Researcher: A lone tryptophan lies among the helices and acidic loops of this site on a nitrogenase-associated protein from Pseudomonadota.

The target sequence is MATVHFWGKPGCQTNIRQQAILRAAGHELILHDLLHEAWSPQRLLDFFIDLPVEAWFNMNAPKVKSGEISPDLFDTSSALKAMIAEPILIRRPLIEIGTVRLAGFDAARLETLIGLNGKTVPDTCSASVAGHGGQAK

The starting antibody Fv is VH: EVKLEESGGGLVQPGGSMKLSCVASRFTLSAKKINWVRQSPEKGLEWVAQIDIFFSIVATHYAESVKGRFTISRDDSKSSVYLQMNNLRAEDTGIYYCTGGQDGNWGQGTLVTVSA VL: DIVMTQAAPSVPVTPGESVSISCRSSKSVLQYRNYQEIYWFLQRPGQSPQLLIYRLKFRHSGVPDRFSGSGSGTAFTLRISRVEAEDVGVYYCMQKLDDLGTFGAGTKLELK

Modeller: All structures and binding effects here, however plausible, are computed rather than measured. H: and L: mark the binder's heavy and light chains, target residues have no prefix, and numbering is sequential along each chain.

Researcher: What does L:Arg33 to Leu do in CDR-L1?

Modeller: It is predicted to impair binding severely. The arginine rests against Asp46 and forms a salt bridge with it, whereas the leucine candidate cannot be placed reliably. In this starting arrangement, the charge pair probably helps anchor the loop.

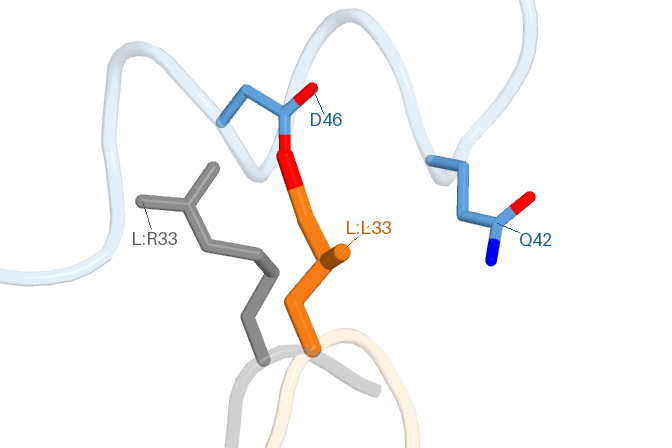
L:Arg33 to Leu near Gln42 and Asp46, with the old side chain gray, the new one orange and target residues blue. Throughout, dashed lines are the polar contacts of just the one model drawn; only those that persist from model to model count as bonds in the text.

Researcher: What about H:Leu29 to Met in CDR-H1, with L:Tyr54 to His in the framework?

Modeller: Predicted binding is essentially unchanged, so the start remains the incumbent, our best so far. H:Leu29 only grazes Glu68, and methionine finds no lasting partner. L:Tyr54 lies against Pro52, which the smaller histidine scarcely reaches.

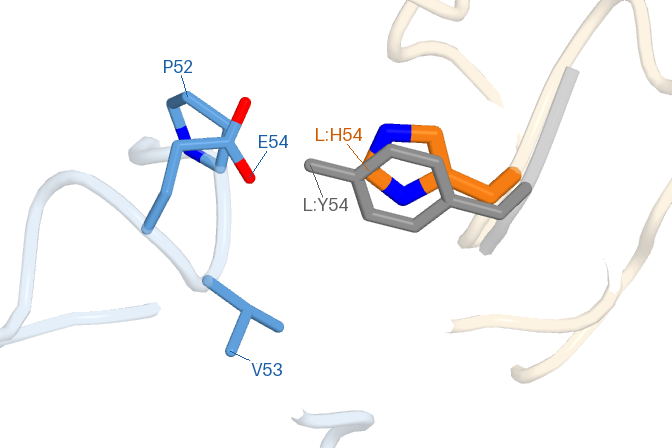
L:Tyr54 to His beside Pro52, Val53 and Glu54.

Researcher: And H:Phe55 to Val in CDR-H2?

Modeller: That leaves predicted binding about level and is not kept. The ring covers Ala85 and Glu86, while valine just brushes Ala85, suggesting that this packing contributes little.

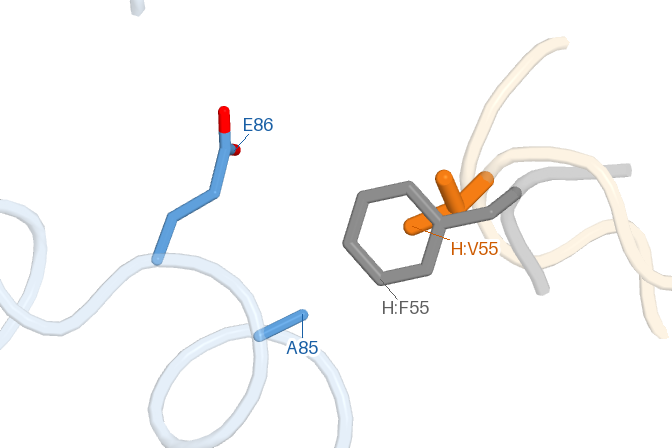
H:Phe55 to Val beside Ala85 and Glu86.

Researcher: How does H:Ala31 to Phe fare in CDR-H1?

Modeller: It is predicted to improve binding, and this candidate becomes the incumbent. Alanine meets only Phe74, but phenylalanine also reaches Ile69 and Ala82. The larger side chain seems to cover a hydrophobic patch that a methyl group leaves exposed.

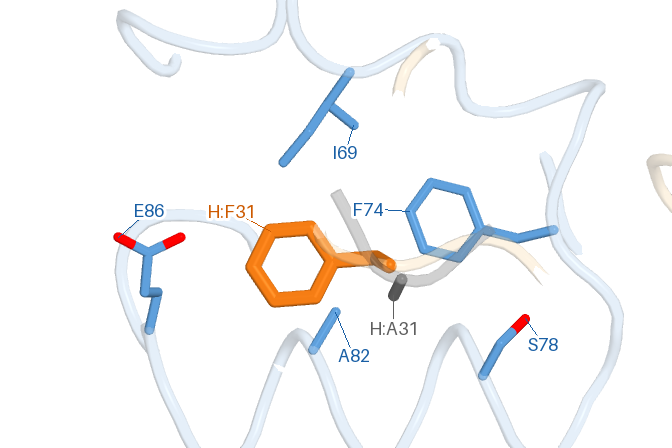
H:Ala31 to Phe among Ile69, Phe74 and Ala82.

Researcher: Suppose we combine L:Glu37 to His in CDR-L1 with L:Phe58 to Leu in CDR-L2.

Modeller: Together they are predicted to impair binding greatly. In the incumbent, L:Glu37 hydrogen-bonds to Thr76, and L:Phe58 lies across Asp50, Leu51 and Pro52. The candidate has no dependable pose, and the blame cannot be assigned to either substitution alone.

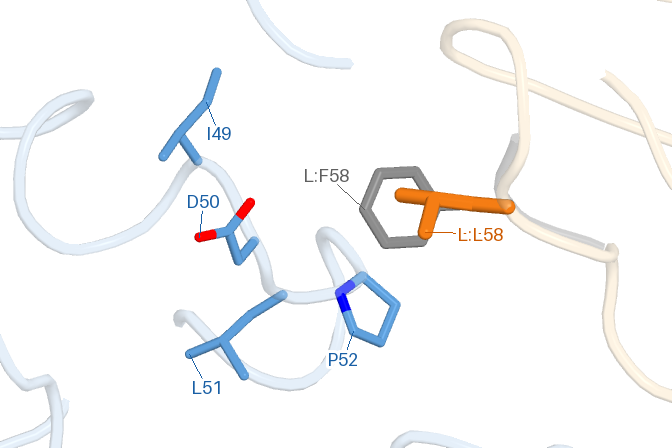
L:Phe58 to Leu, laid onto the earlier design's pose, near Asp50, Leu51 and Pro52.

Researcher: What comes of H:Gln102 to Trp in CDR-H3?

Modeller: No clear change in binding is predicted, so glutamine stays. It sits against Asp75, which tryptophan hardly touches. The pose shifts: H:Phe31 trades Ile69 and Phe74 for Lys81, the H:Ile53 backbone hydrogen-bonds to Lys81, H:Asp103 meets Leu73, and H:Thr28 leaves Glu68. These gains and losses may cancel.

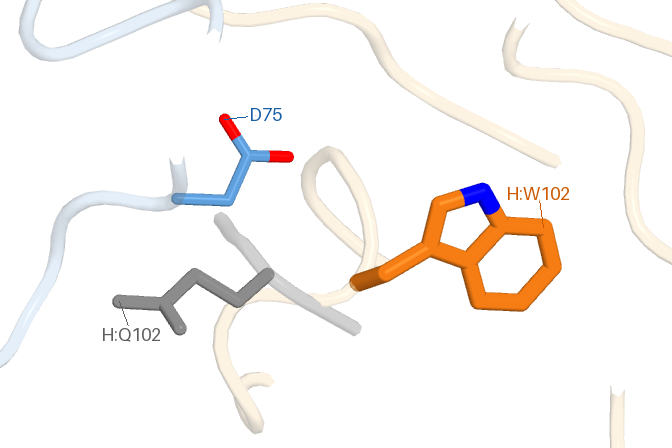
H:Gln102 to Trp near Asp75, with the old binder laid onto the new pose.

Researcher: Back in CDR-H1, what about H:Phe31 to Glu?

Modeller: This substitution is predicted to impair binding. The ring's fit against Ile69, Phe74 and Ala82 gives way to an uncertain pose. A carboxylate is costly to bury against nonpolar groups, which plausibly explains the loss. Phenylalanine stays.

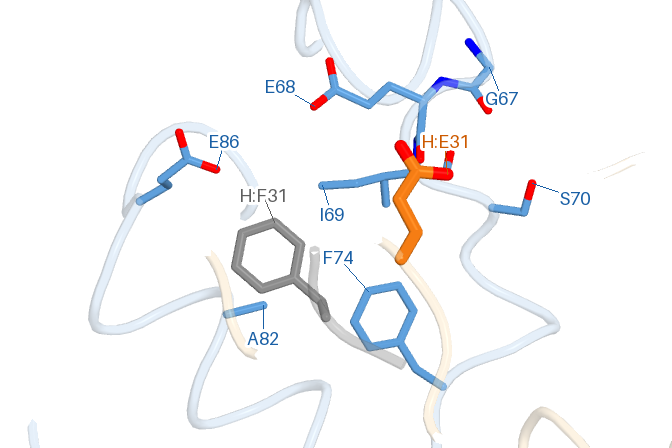
H:Phe31 to Glu, laid onto the earlier design's pose, near Ile69, Phe74 and Ala82.

Researcher: And H:Ser30 to Lys in CDR-H1, alongside L:Arg55 to Asn in CDR-L2?

Modeller: The pair is predicted to impair binding sharply, and no trustworthy pose emerges. H:Ser30 has no regular partner, but L:Arg55 hydrogen-bonds to the backbone of Ile49 and Leu51. Asparagine may be too short to do that, although the added lysine could also be responsible.

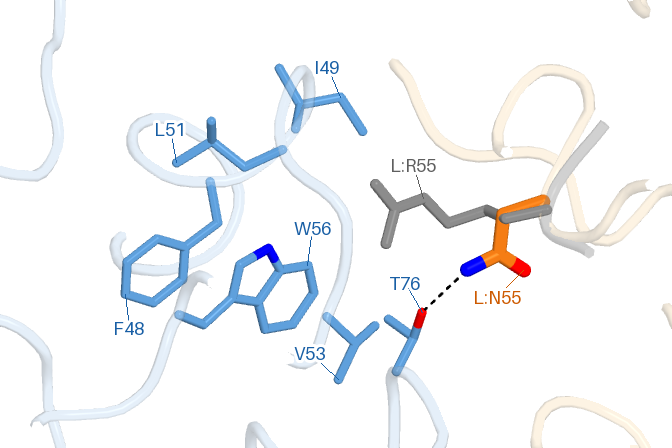
L:Arg55 to Asn near Ile49, Leu51, Trp56 and Thr76.

Researcher: How does H:Gln102 to Arg compare in CDR-H3?

Modeller: It is predicted to improve binding greatly, giving a new incumbent. Where glutamine only leans on Asp75, arginine forms a salt bridge with Glu54 and runs along Asp72 through Asp75. It hydrogen-bonds to the backbone of Asp72 and Phe74, and its own backbone pairs with that of Leu73. A long, positive hydrogen-bond donor appears well suited to this acidic stretch. Elsewhere, H:Leu29 gains Lys63, Glu68 and Ile69, while H:Val2 loses Leu73, H:Thr28 loses Glu68 and H:Phe31 loses Ile69.

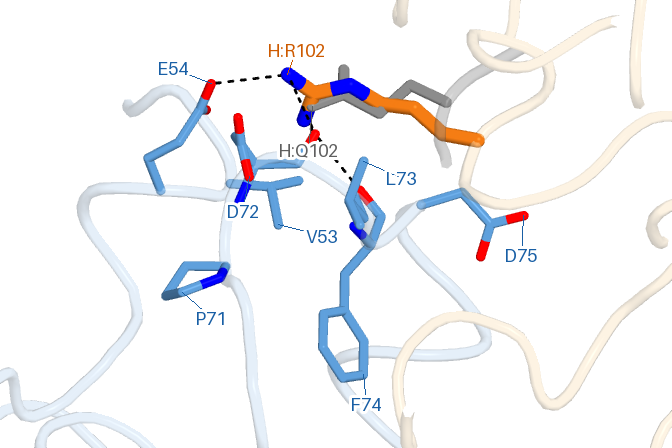
H:Gln102 to Arg beside Glu54 and the stretch from Pro71 to Asp75.

Researcher: What about H:Arg102 to His at the same position?

Modeller: Histidine is predicted to impair binding, so arginine is retained. The Phe74 backbone bond and Asp75 packing survive, but the Glu54 salt bridge and the other contacts go, presumably because histidine is shorter and mostly neutral.

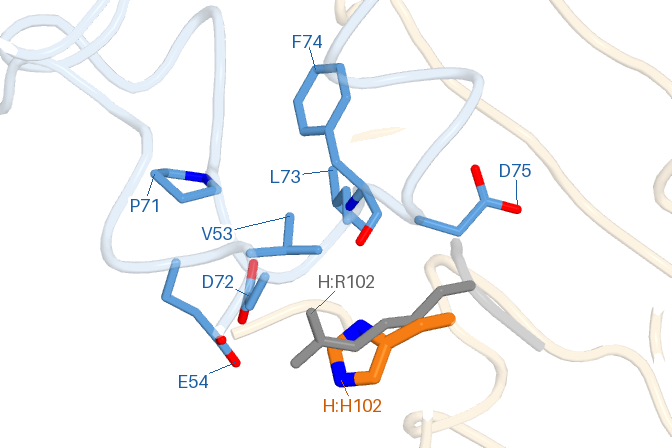
H:Arg102 to His near Glu54, Phe74 and Asp75.

Researcher: Take H:Lys32 to Ile in CDR-H1 together with L:Arg33 to Leu in CDR-L1.

Modeller: This candidate is predicted to improve binding, and both substitutions carry forward. H:Ile32 nestles against Leu73, where lysine has no stable contact. H:Phe31 regains Ile69, Phe74 and Ala82 as H:Leu29 gives up its contacts. L:Leu33 touches Asp46 as well as Ile49.

The same leucine fares badly in the starting design, but by now the arginine it replaces only meets Ile49, so there is apparently no salt bridge to sacrifice. Neither substitution can take sole credit.

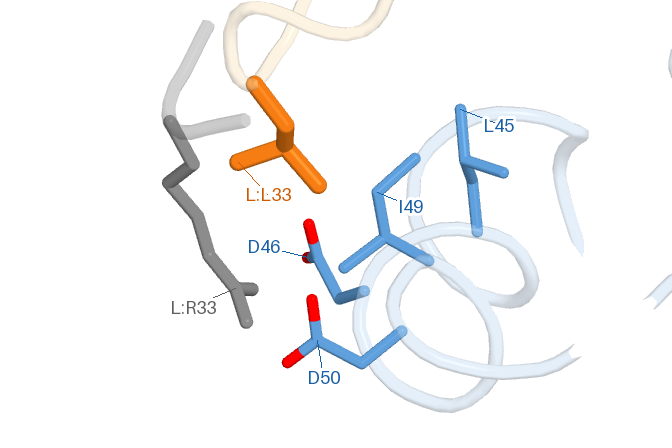
L:Arg33 to Leu near Leu45, Asp46, Ile49 and Asp50.

Researcher: What follows from H:Phe55 to Tyr in CDR-H2, with L:Gln31 to Asn in CDR-L1?

Modeller: The combination is predicted to improve binding and becomes the incumbent. Phenylalanine's packing against Ala85 and Glu86 gives way to tyrosine's hydrogen bonds with Lys63 and Glu86. Neither L:Gln31 nor L:Asn31 steadily engages the target, so the hydroxyl is a tempting explanation, though it is not isolated. Meanwhile H:Phe54 gains Ala82, L:Leu33 gains Gln42, and L:Tyr32 loses its Gln42 packing and Asp46 hydrogen bond.

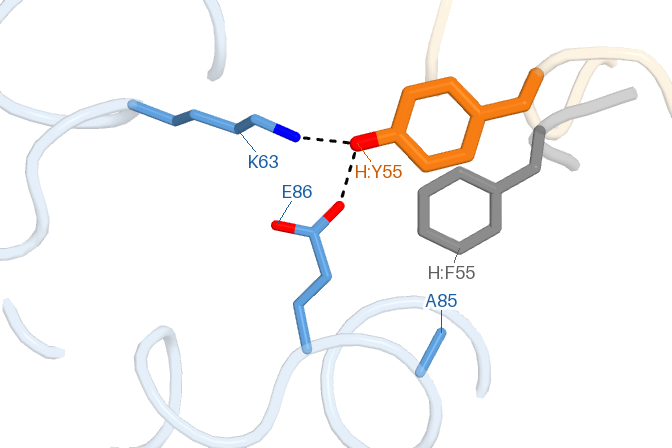
H:Phe55 to Tyr beside Lys63, Ala85 and Glu86.

Researcher: And L:Glu37 to Asp in CDR-L1?

Modeller: Binding is predicted to stay much the same, and the incumbent stands. Glutamate now only skims Thr76, so the shorter aspartate probably gives up little by losing touch. The bond from H:Tyr55 to Lys63 also disappears, suggesting it is dispensable.

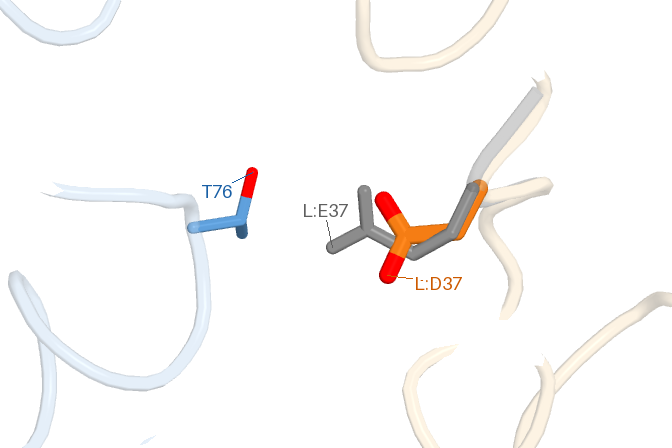
L:Glu37 to Asp near Thr76.

Researcher: How about H:Arg102 to Tyr in CDR-H3, plus L:Leu33 to Ile in CDR-L1?

Modeller: They are predicted to impair binding heavily. Tyrosine holds none of arginine's contacts, while isoleucine keeps Pro41 and Leu45 but drops Gln42. L:Tyr54 loses its Val53 packing and L:Ser61 its Glu54 bond, and new light-chain contacts with Trp56, Asp75 and Ser77 do not compensate. Given the histidine result, losing arginine is the likelier cause, but isoleucine may contribute.

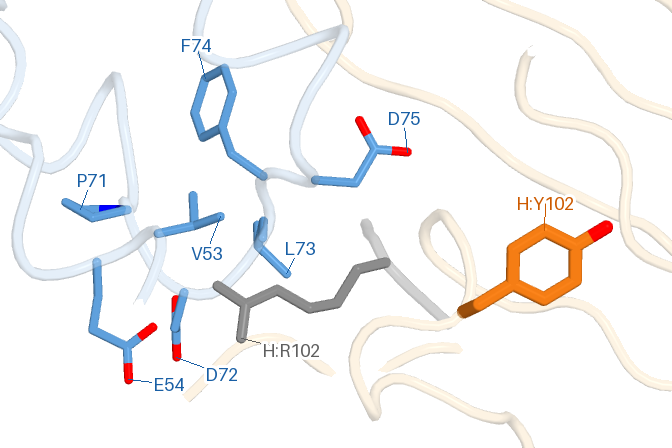
H:Arg102 to Tyr near Glu54, Pro71, Phe74 and Asp75.

Researcher: Which design is best overall?

Modeller: The incumbent, carrying H:Phe31, H:Ile32, H:Tyr55, H:Arg102, L:Asn31 and L:Leu33. It is predicted to bind far better than the start, with a confidently modelled interface.

Its sequence is VH: EVKLEESGGGLVQPGGSMKLSCVASRFTLSFIKINWVRQSPEKGLEWVAQIDIFYSIVATHYAESVKGRFTISRDDSKSSVYLQMNNLRAEDTGIYYCTGGRDGNWGQGTLVTVSA VL: DIVMTQAAPSVPVTPGESVSISCRSSKSVLNYLNYQEIYWFLQRPGQSPQLLIYRLKFRHSGVPDRFSGSGSGTAFTLRISRVEAEDVGVYYCMQKLDDLGTFGAGTKLELK

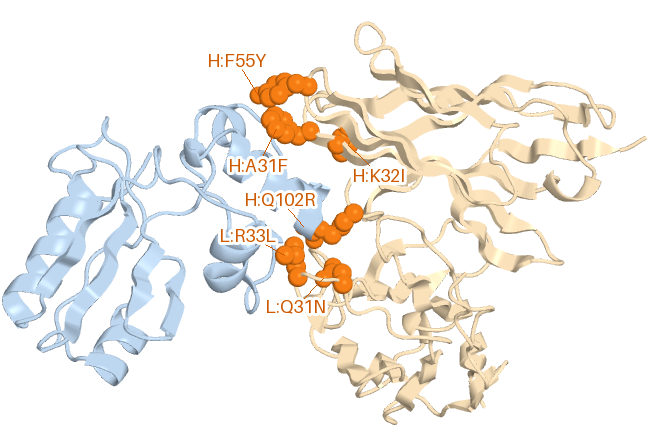
The whole final complex, with the target pale blue, the binder pale orange and side chains that differ from the start as orange spheres.

Researcher: So what does this target want from a binder?

Modeller: The predictions favor a long, positive side chain, H:Arg102, linking Glu54 to the backbone around Phe74, and a large hydrophobic one, H:Phe31, over Ile69, Phe74 and Ala82. With support only from paired substitutions, they also favor hydrogen-bonding H:Tyr55 near Glu86 and nonpolar H:Ile32 and L:Leu33.

Around these, H:Lys33 and H:Asp52 form salt bridges with Asp75 and Lys81 respectively, L:Arg55 grips the backbone of Ile49 and Leu51, and L:Phe58 covers Asp50 through Pro52, though none is tested alone.

The predictions argue against putting an acid on the hydrophobic patch, replacing H:Arg102 with a ring, or removing a charged residue while it still holds a salt bridge.